The target is an ArsR family transcriptional regulator from Oceanospirillales.

Target sequence: MTPVELMKLLADETRLTSVIAMKSGPRCVCDLMEILQLSQPKVSRHLAILREAGLVETERRGQWVYYSLVPQLPAWVDQTINALAPVVIESVMESTPGITITPGESSACC

Starting minibinder sequence: RNIYRRFNNALVYAAEDPESFEEGFQAMKDLARESGDGALYDYAEEMAEEYDDEDDPDYRVLRSFIDYYERQ

In silico complex, binder last:
């Protein structure tokens, strides 16, 4: 993955917010739908793009499917995401006060 | 109570790969039976209209569910 490829991937508000939301841990599709305020088809399309690019993977926990950032991402990629996280989190909280993207306190999908 | 969340997950689970299809699809059917009022069918139809790629694995599972329900 090149820097330009990463920038193009993150140059979408939905994909950027999804990546930041997964920074704190795995998310099921319903968590992402709530955070993003989007329907399942729209969320799944963006997750597929992130998955195809090698940024996101799925993990099954019983019958639940969780999306997470690929472990062992290149350090510069991980550091780029870390640098963006506070700004994105603040923006989401200001725009949608009832929405949080900090570490999930519930297995809301269970 | 969170039947739509369980349905959305079951759809993704069923679409994940061929090995998970039967278990996930059965979960979708069981949820429809639990609901009993056609609300999940209406939800599924609305969701299906948002897809623009008939080869999308999620769409194929969702279409199969809609067809199944219509035959009941």
């Amino acid at each position: 993955m090149t820097p330009v490829e990463l920038m193009k991937l993150l140059a979408d508000e939905t994909r950027l917010t999804s990546v930041i939301a997964m920074k704190s841990g795995p998310r099921c599709v319903c968590d992402l739908m709530e955070i993003l305020q989007l329907s399942q088809p729209k969320v799944s399309r963006h997750l597929a793009i992130l998955r195809e690019a090698g940024l996101v993977e799925t993990e099954r926990r019983g019958q639940w499917v969780y999306y997470s950032l690929v472990p062992q991402l290149p350090a510069w990629v991980d550091q780029t995401i870390n640098a963006l996280a506070p700004v994105v989190i603040e923006s989401v909280m200001e725009s949608t006060p009832g929405i949080t993207i900090t570490p999930g306190e519930s297995s809301a999908c269970c | 109570r969170n039947i739509y969340r369980r349905f959305n997950n079951a759809l993704v689970y069923a679409a994940e790969d061929p090995e998970s299809f039967e278990e996930g699809f059965q979960a979708m059917k069981d949820l429809a039976r639990e609901s009993g009022d056609g609300a999940l069918y209406d939800y599924a139809e609305e969701m299906a209209e948002e897809y623009d790629d008939e080869d999308d694995p999620d769409y194929r599972v969702l279409r199969s569910f809609i067809d199944y329900y219509e035959r009941q």

All structures and outcomes described here are computed predictions, not laboratory measurements.

The first trial changes Asn9 to Trp in the binder's first helix, and computed binding goes down sharply. Asn9 hydrogen bonds to the backbone of target Gln63 and Val65 and rests against Trp64. The variant has no reliable pose, but a bulky indole probably cannot reproduce the close approach of a small amide.

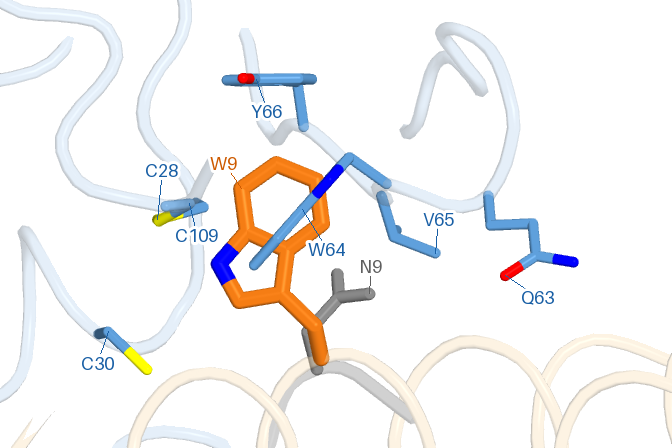
Asn9 to Trp, overlaid on the parent's pose, with the old side chain gray, the new one orange and target residues, including Gln63, Trp64 and Val65, blue. These views use one predicted model apiece and draw its polar contacts as dashes; the text follows the consensus of the predictions, so the two can differ.

Changing Asn9 to Val is also expected to hurt badly, and leaves the binder's placement uncertain. Valine is close to asparagine in size, but its side chain cannot hydrogen bond to the target backbone, which suggests that compactness alone is insufficient here.

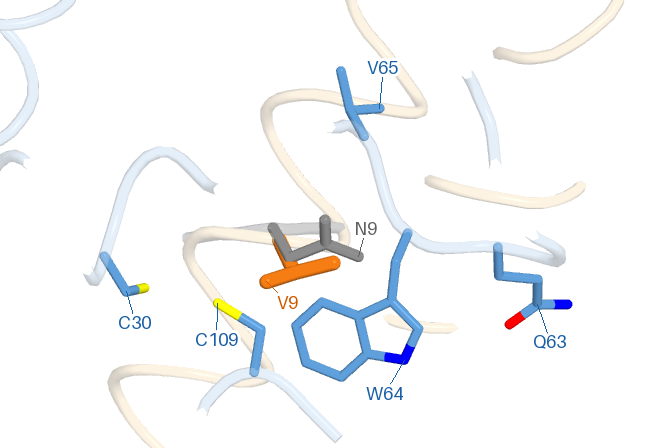
Asn9 to Val, overlaid on the parent's pose beside target Gln63, Trp64 and Val65.

One helical turn along, Val12 to Thr is expected to give a much weaker binder. Val12 nestles among target Val29, Val65 and Tyr67, whereas the variant cannot be placed reliably. Threonine keeps the branched shape but trades a methyl for a hydroxyl, which is probably costly to bury in this hydrophobic patch.

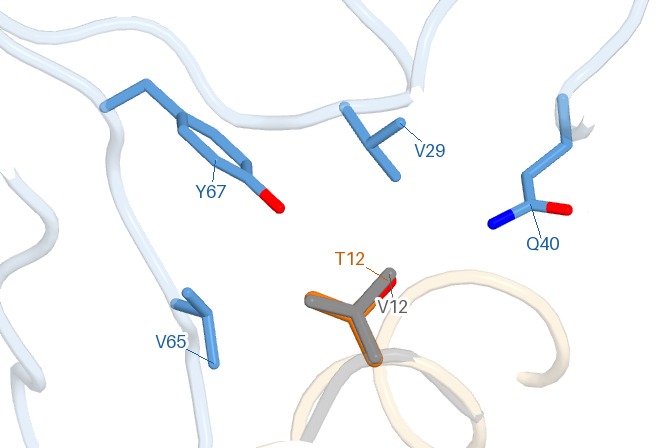
Val12 to Thr, superimposed on the parent's pose near target Val29, Val65 and Tyr67.

With binder Tyr13 to Arg, computed binding falls steeply. The tyrosine lies against target Arg60, Gln63 and Val65. No dependable pose emerges for the variant, though a positive charge beside Arg60 is a plausible source of repulsion.

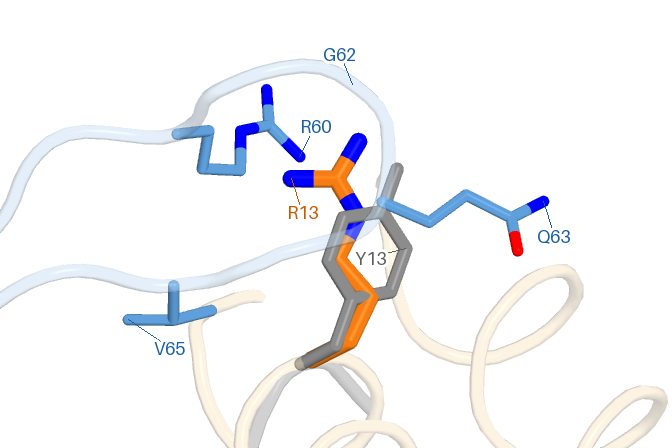
Tyr13 to Arg, overlaid on the parent's pose near target Arg60, Gln63 and Val65.

The fifth trial, binder Asn9 to Tyr, is expected to hurt greatly. The bound arrangement is again uncertain. Tyrosine can hydrogen bond, but its hydroxyl sits beyond a rigid ring, presumably too far out to replace the amide's bonds to the target backbone.

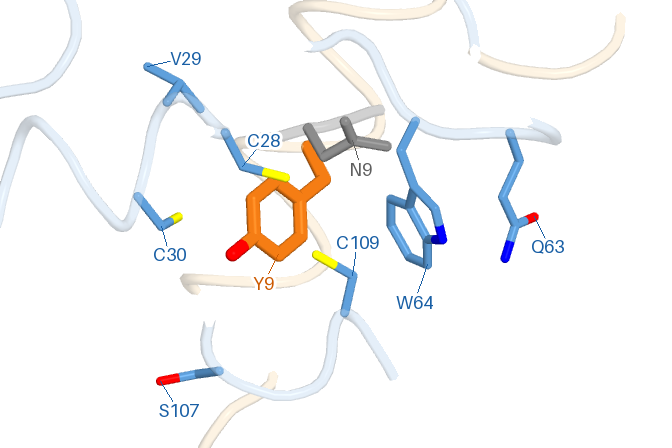
Asn9 to Tyr, with target Cys30, Gln63 and Trp64.

Pairing Arg5 to Gln with Asn9 to Lys in the first helix sends computed binding far down. In the parent, Arg5 touches target Cys30 and forms salt bridges with Asp31 and Glu34. The variant has no trustworthy pose and the mutations cannot be separated, although losing Asn9 could be enough, judging by its other replacements.

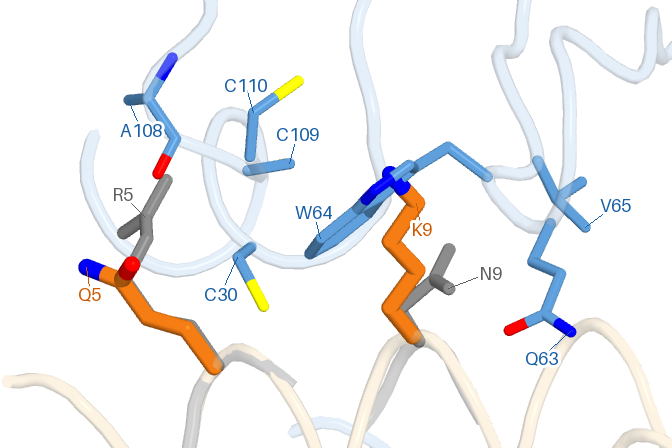
Arg5 to Gln and Asn9 to Lys, overlaid on the parent's pose near target Cys30, Gln63, Trp64 and Val65.

A design carrying Val12 to Tyr is expected to be a far weaker binder. It finds no convincing placement, perhaps because the site formed by target Val29, Val65 and Tyr67 has little room for a ring. Together with the threonine result, this suggests a need for a small, nonpolar side chain. The starting design remains the parent.

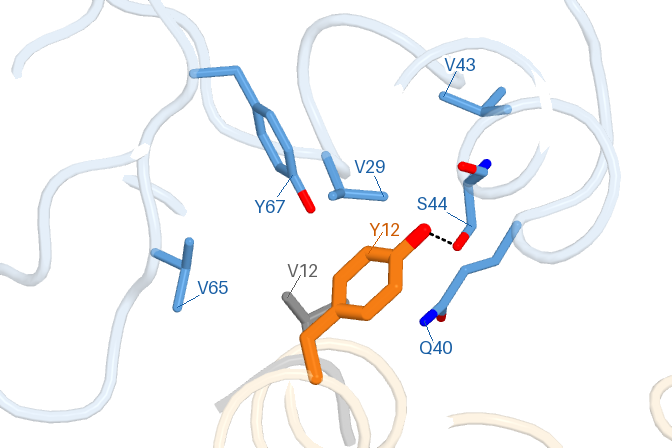
Val12 to Tyr, with target Val29, Gln40, Val65 and Tyr67.

Farther along the first helix, Glu16 to Leu makes computed binding go up substantially, and the variant becomes the parent. Glutamate forms a salt bridge with target Arg51 and a hydrogen bond with Thr58. Leucine instead fits against target Thr58, Arg60 and Val65, while binder Ser20 gains a hydrogen bond to Arg60. Covering the nonpolar parts of these strand residues seems to be worth more than the ion pair, whose charges must give up some water to meet.

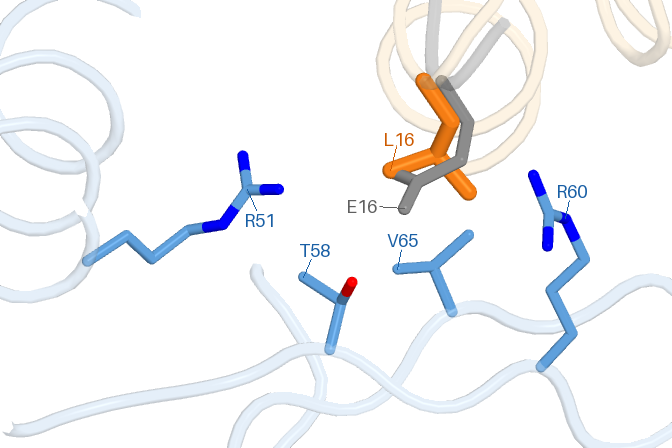
Glu16 to Leu, with target Arg51, Thr58, Arg60 and Val65.

Binder Arg5 to Met leaves computed binding about the same and is not kept. Methionine preserves the contact with target Cys30 but gives up the salt bridges to Asp31 and Glu34. Those bridges apparently add little net benefit in this parent.

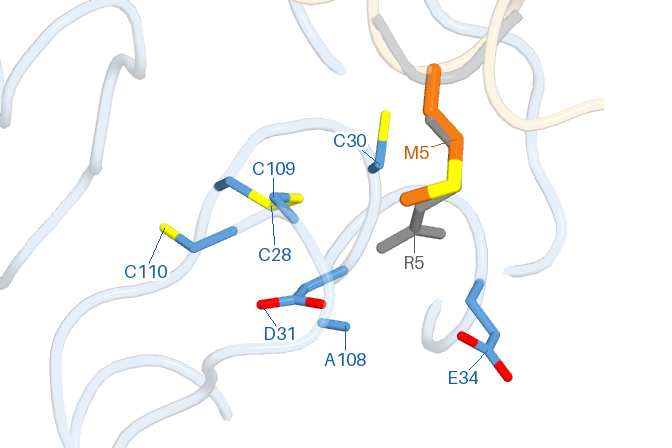
Arg5 to Met, with target Cys30, Asp31 and Glu34.

Trimming Asn8 to Ala in the same helix is expected to hurt. Asparagine contacts target Cys30, Met33 and Gln40, whereas alanine only grazes Val29, Met33 and Gln40. Binder Arg6 also loses touch with target Trp64. A methyl group probably leaves this space underfilled.

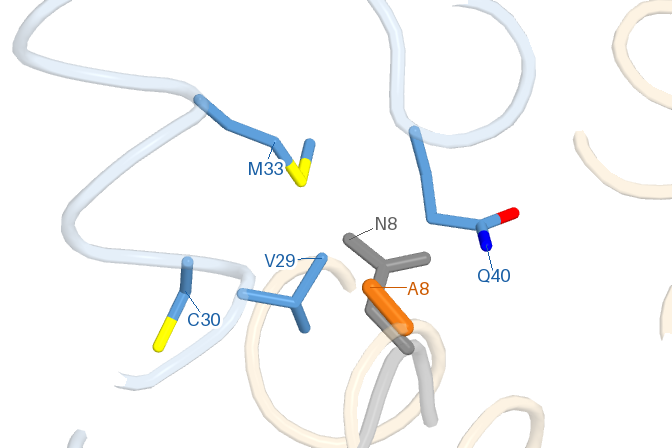
Asn8 to Ala, with target Val29, Cys30, Met33 and Gln40.

In the binder's third helix, Glu50 to His lowers computed binding. Histidine still meets target Pro41 but lacks glutamate's hydrogen bond to Ser39, and binder Tyr51 and Asp58 lose their hydrogen bonds to target Gln40. The cost may therefore extend beyond the mutated residue into the nearby polar network.

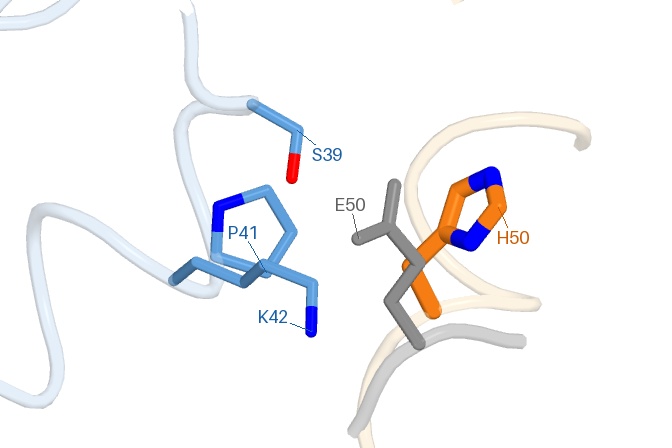
Glu50 to His, with target Ser39, Pro41 and Lys42.

Lengthening Asp58 to Glu in the binder's fourth helix is expected to help, and the mutation is carried forward. The hydrogen bond to target Ser44 persists. Both this residue and binder Tyr51 stop hydrogen bonding to target Gln40, which instead gains a backbone hydrogen bond with binder Asn8. The extra methylene may let the binder settle more comfortably, though the contacts alone do not explain the gain.

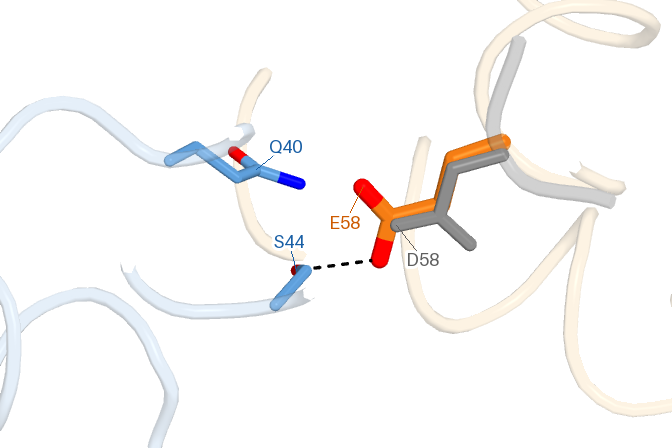
Asp58 to Glu, with target Gln40 and Ser44.

The next trial combines Val12 to Arg with Tyr51 to Arg, in a binder loop, and computed binding drops heavily. In the parent, Val12 occupies its hydrophobic patch and Tyr51 leans on target Pro41; the variant has no reliable pose. A long, charged residue at position 12 is a likely culprit given the earlier replacements, but the loop mutation's share is unknown.

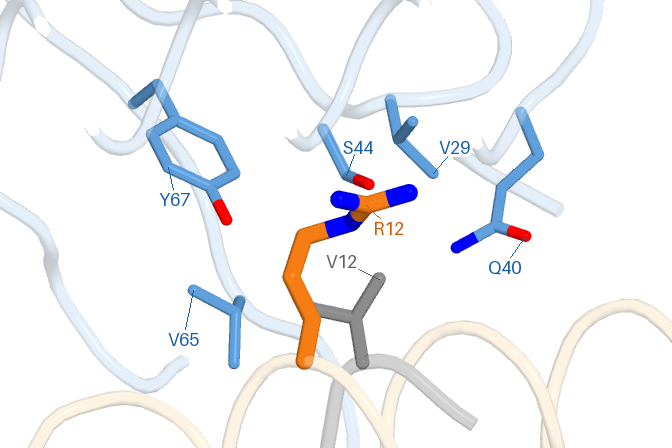
Val12 to Arg, with target Val29, Gln40, Val65 and Tyr67.

Together, Asn8 to Gln and Tyr13 to Leu are expected to make a stronger binder, and both enter the parent. Gln8 keeps the contacts with target Met33 and Gln40, including the backbone hydrogen bond, but leaves Cys30. Leu13 stays against target Arg60 and Val65 but no longer reaches Gln63. Binder Glu23 gains a salt bridge to Arg60, possibly because the smaller leucine makes room. Neither mutation is tested alone, so the credit belongs to the pair.

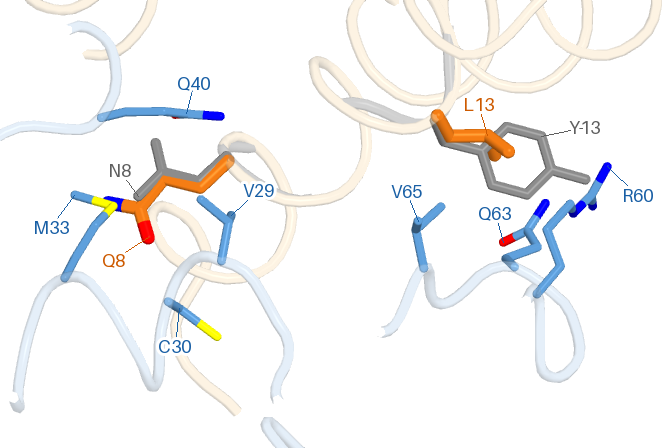
Asn8 to Gln and Tyr13 to Leu, with target Met33, Gln40, Arg60 and Val65.

When binder Arg5 to Met accompanies Glu50 to Tyr, computed binding goes down sharply. Met5 touches target Cys30, Met33 and Glu34 without the former salt bridge to Glu34, which binder Arg1 takes up. Tyr50 spreads over target Pro41, Lys42 and Arg45 but lacks the hydrogen bond to Ser39, and binder Met47 loses contact with target Gln40. Since Met5 is neutral in an earlier parent and His50 also forfeits the Ser39 bond, suspicion falls on position 50, although this trial does not isolate it.

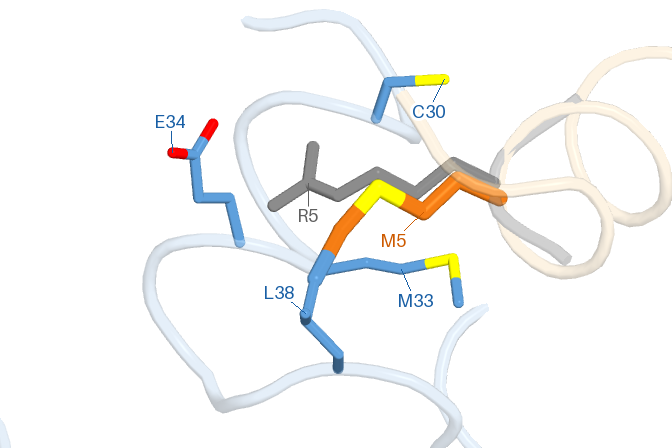
Arg5 to Met, with the parent overlaid on the new pose near target Cys30, Met33 and Glu34.

Combining binder Gln8 to Val with Leu13 to Gln is expected to hurt severely. Val8 contacts target Val29, Cys30 and Gln40 but loses Met33 and the backbone hydrogen bond. Gln13 retains only target Val65, and binder Leu16 loses touch with target Thr58 and Arg60. Binder Tyr51 and Glu58 gain hydrogen bonds to target Gln40, apparently too little compensation. Poorer coverage of the target's strands may explain the drop, but either mutation could contribute.

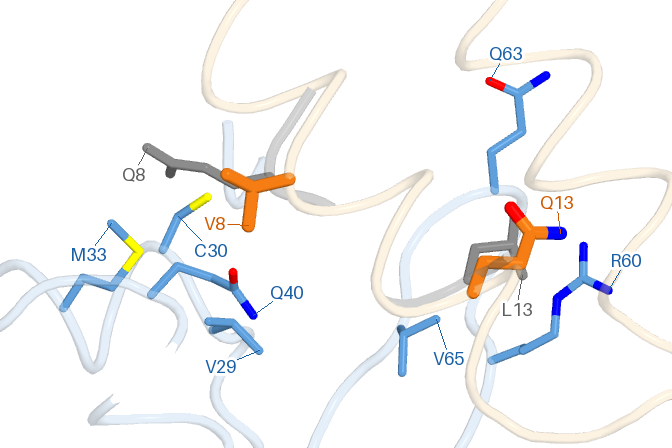
Gln8 to Val and Leu13 to Gln, with target Met33, Gln40, Arg60 and Val65.

The best design overall carries Asn8 to Gln, Tyr13 to Leu, Glu16 to Leu and Asp58 to Glu. It is expected to be a much stronger binder than the starting design, and its interface is predicted with confidence.

Final sequence: RNIYRRFQNALVLAALDPESFEEGFQAMKDLARESGDGALYDYAEEMAEEYDDEDDPEYRVLRSFIDYYERQ

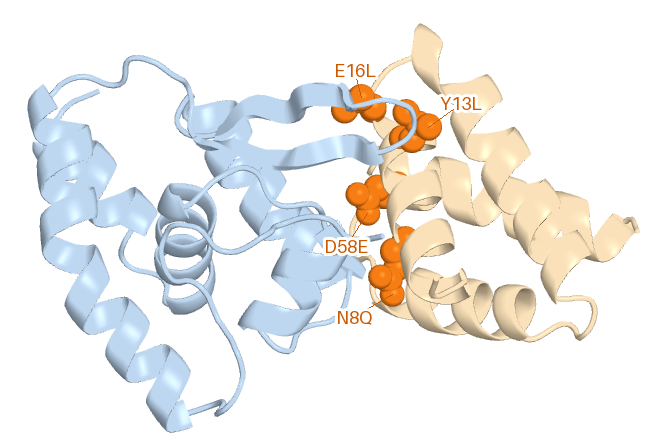
The final complex, with the target pale blue, the binder pale orange and the side chains that differ from the start as orange spheres.

Against this target, the predictions favor a binder whose first helix combines precise hydrogen bonding with aliphatic packing. Position 9 calls for asparagine, which engages the backbone of target Gln63 and Val65. Position 12 calls for a compact hydrophobe, valine, against target Val29, Val65 and Tyr67. Leucine at 16, covering target Thr58, Arg60 and Val65, brings the largest computed gain, and leucine at 13 with glutamine at 8 is favored as a pair.

Around target Ser39 to Ser44, the predictions favor polar partners: binder Glu50 for Ser39 and binder Glu58 for Ser44. Binder position 5 appears more tolerant, accepting methionine as a lone mutation. The changes to avoid are replacing Asn9, adding polarity or bulk at 12, placing a positive charge at 13, shrinking residue 8, and exchanging Glu50 for a ring that gives up its hydrogen bond.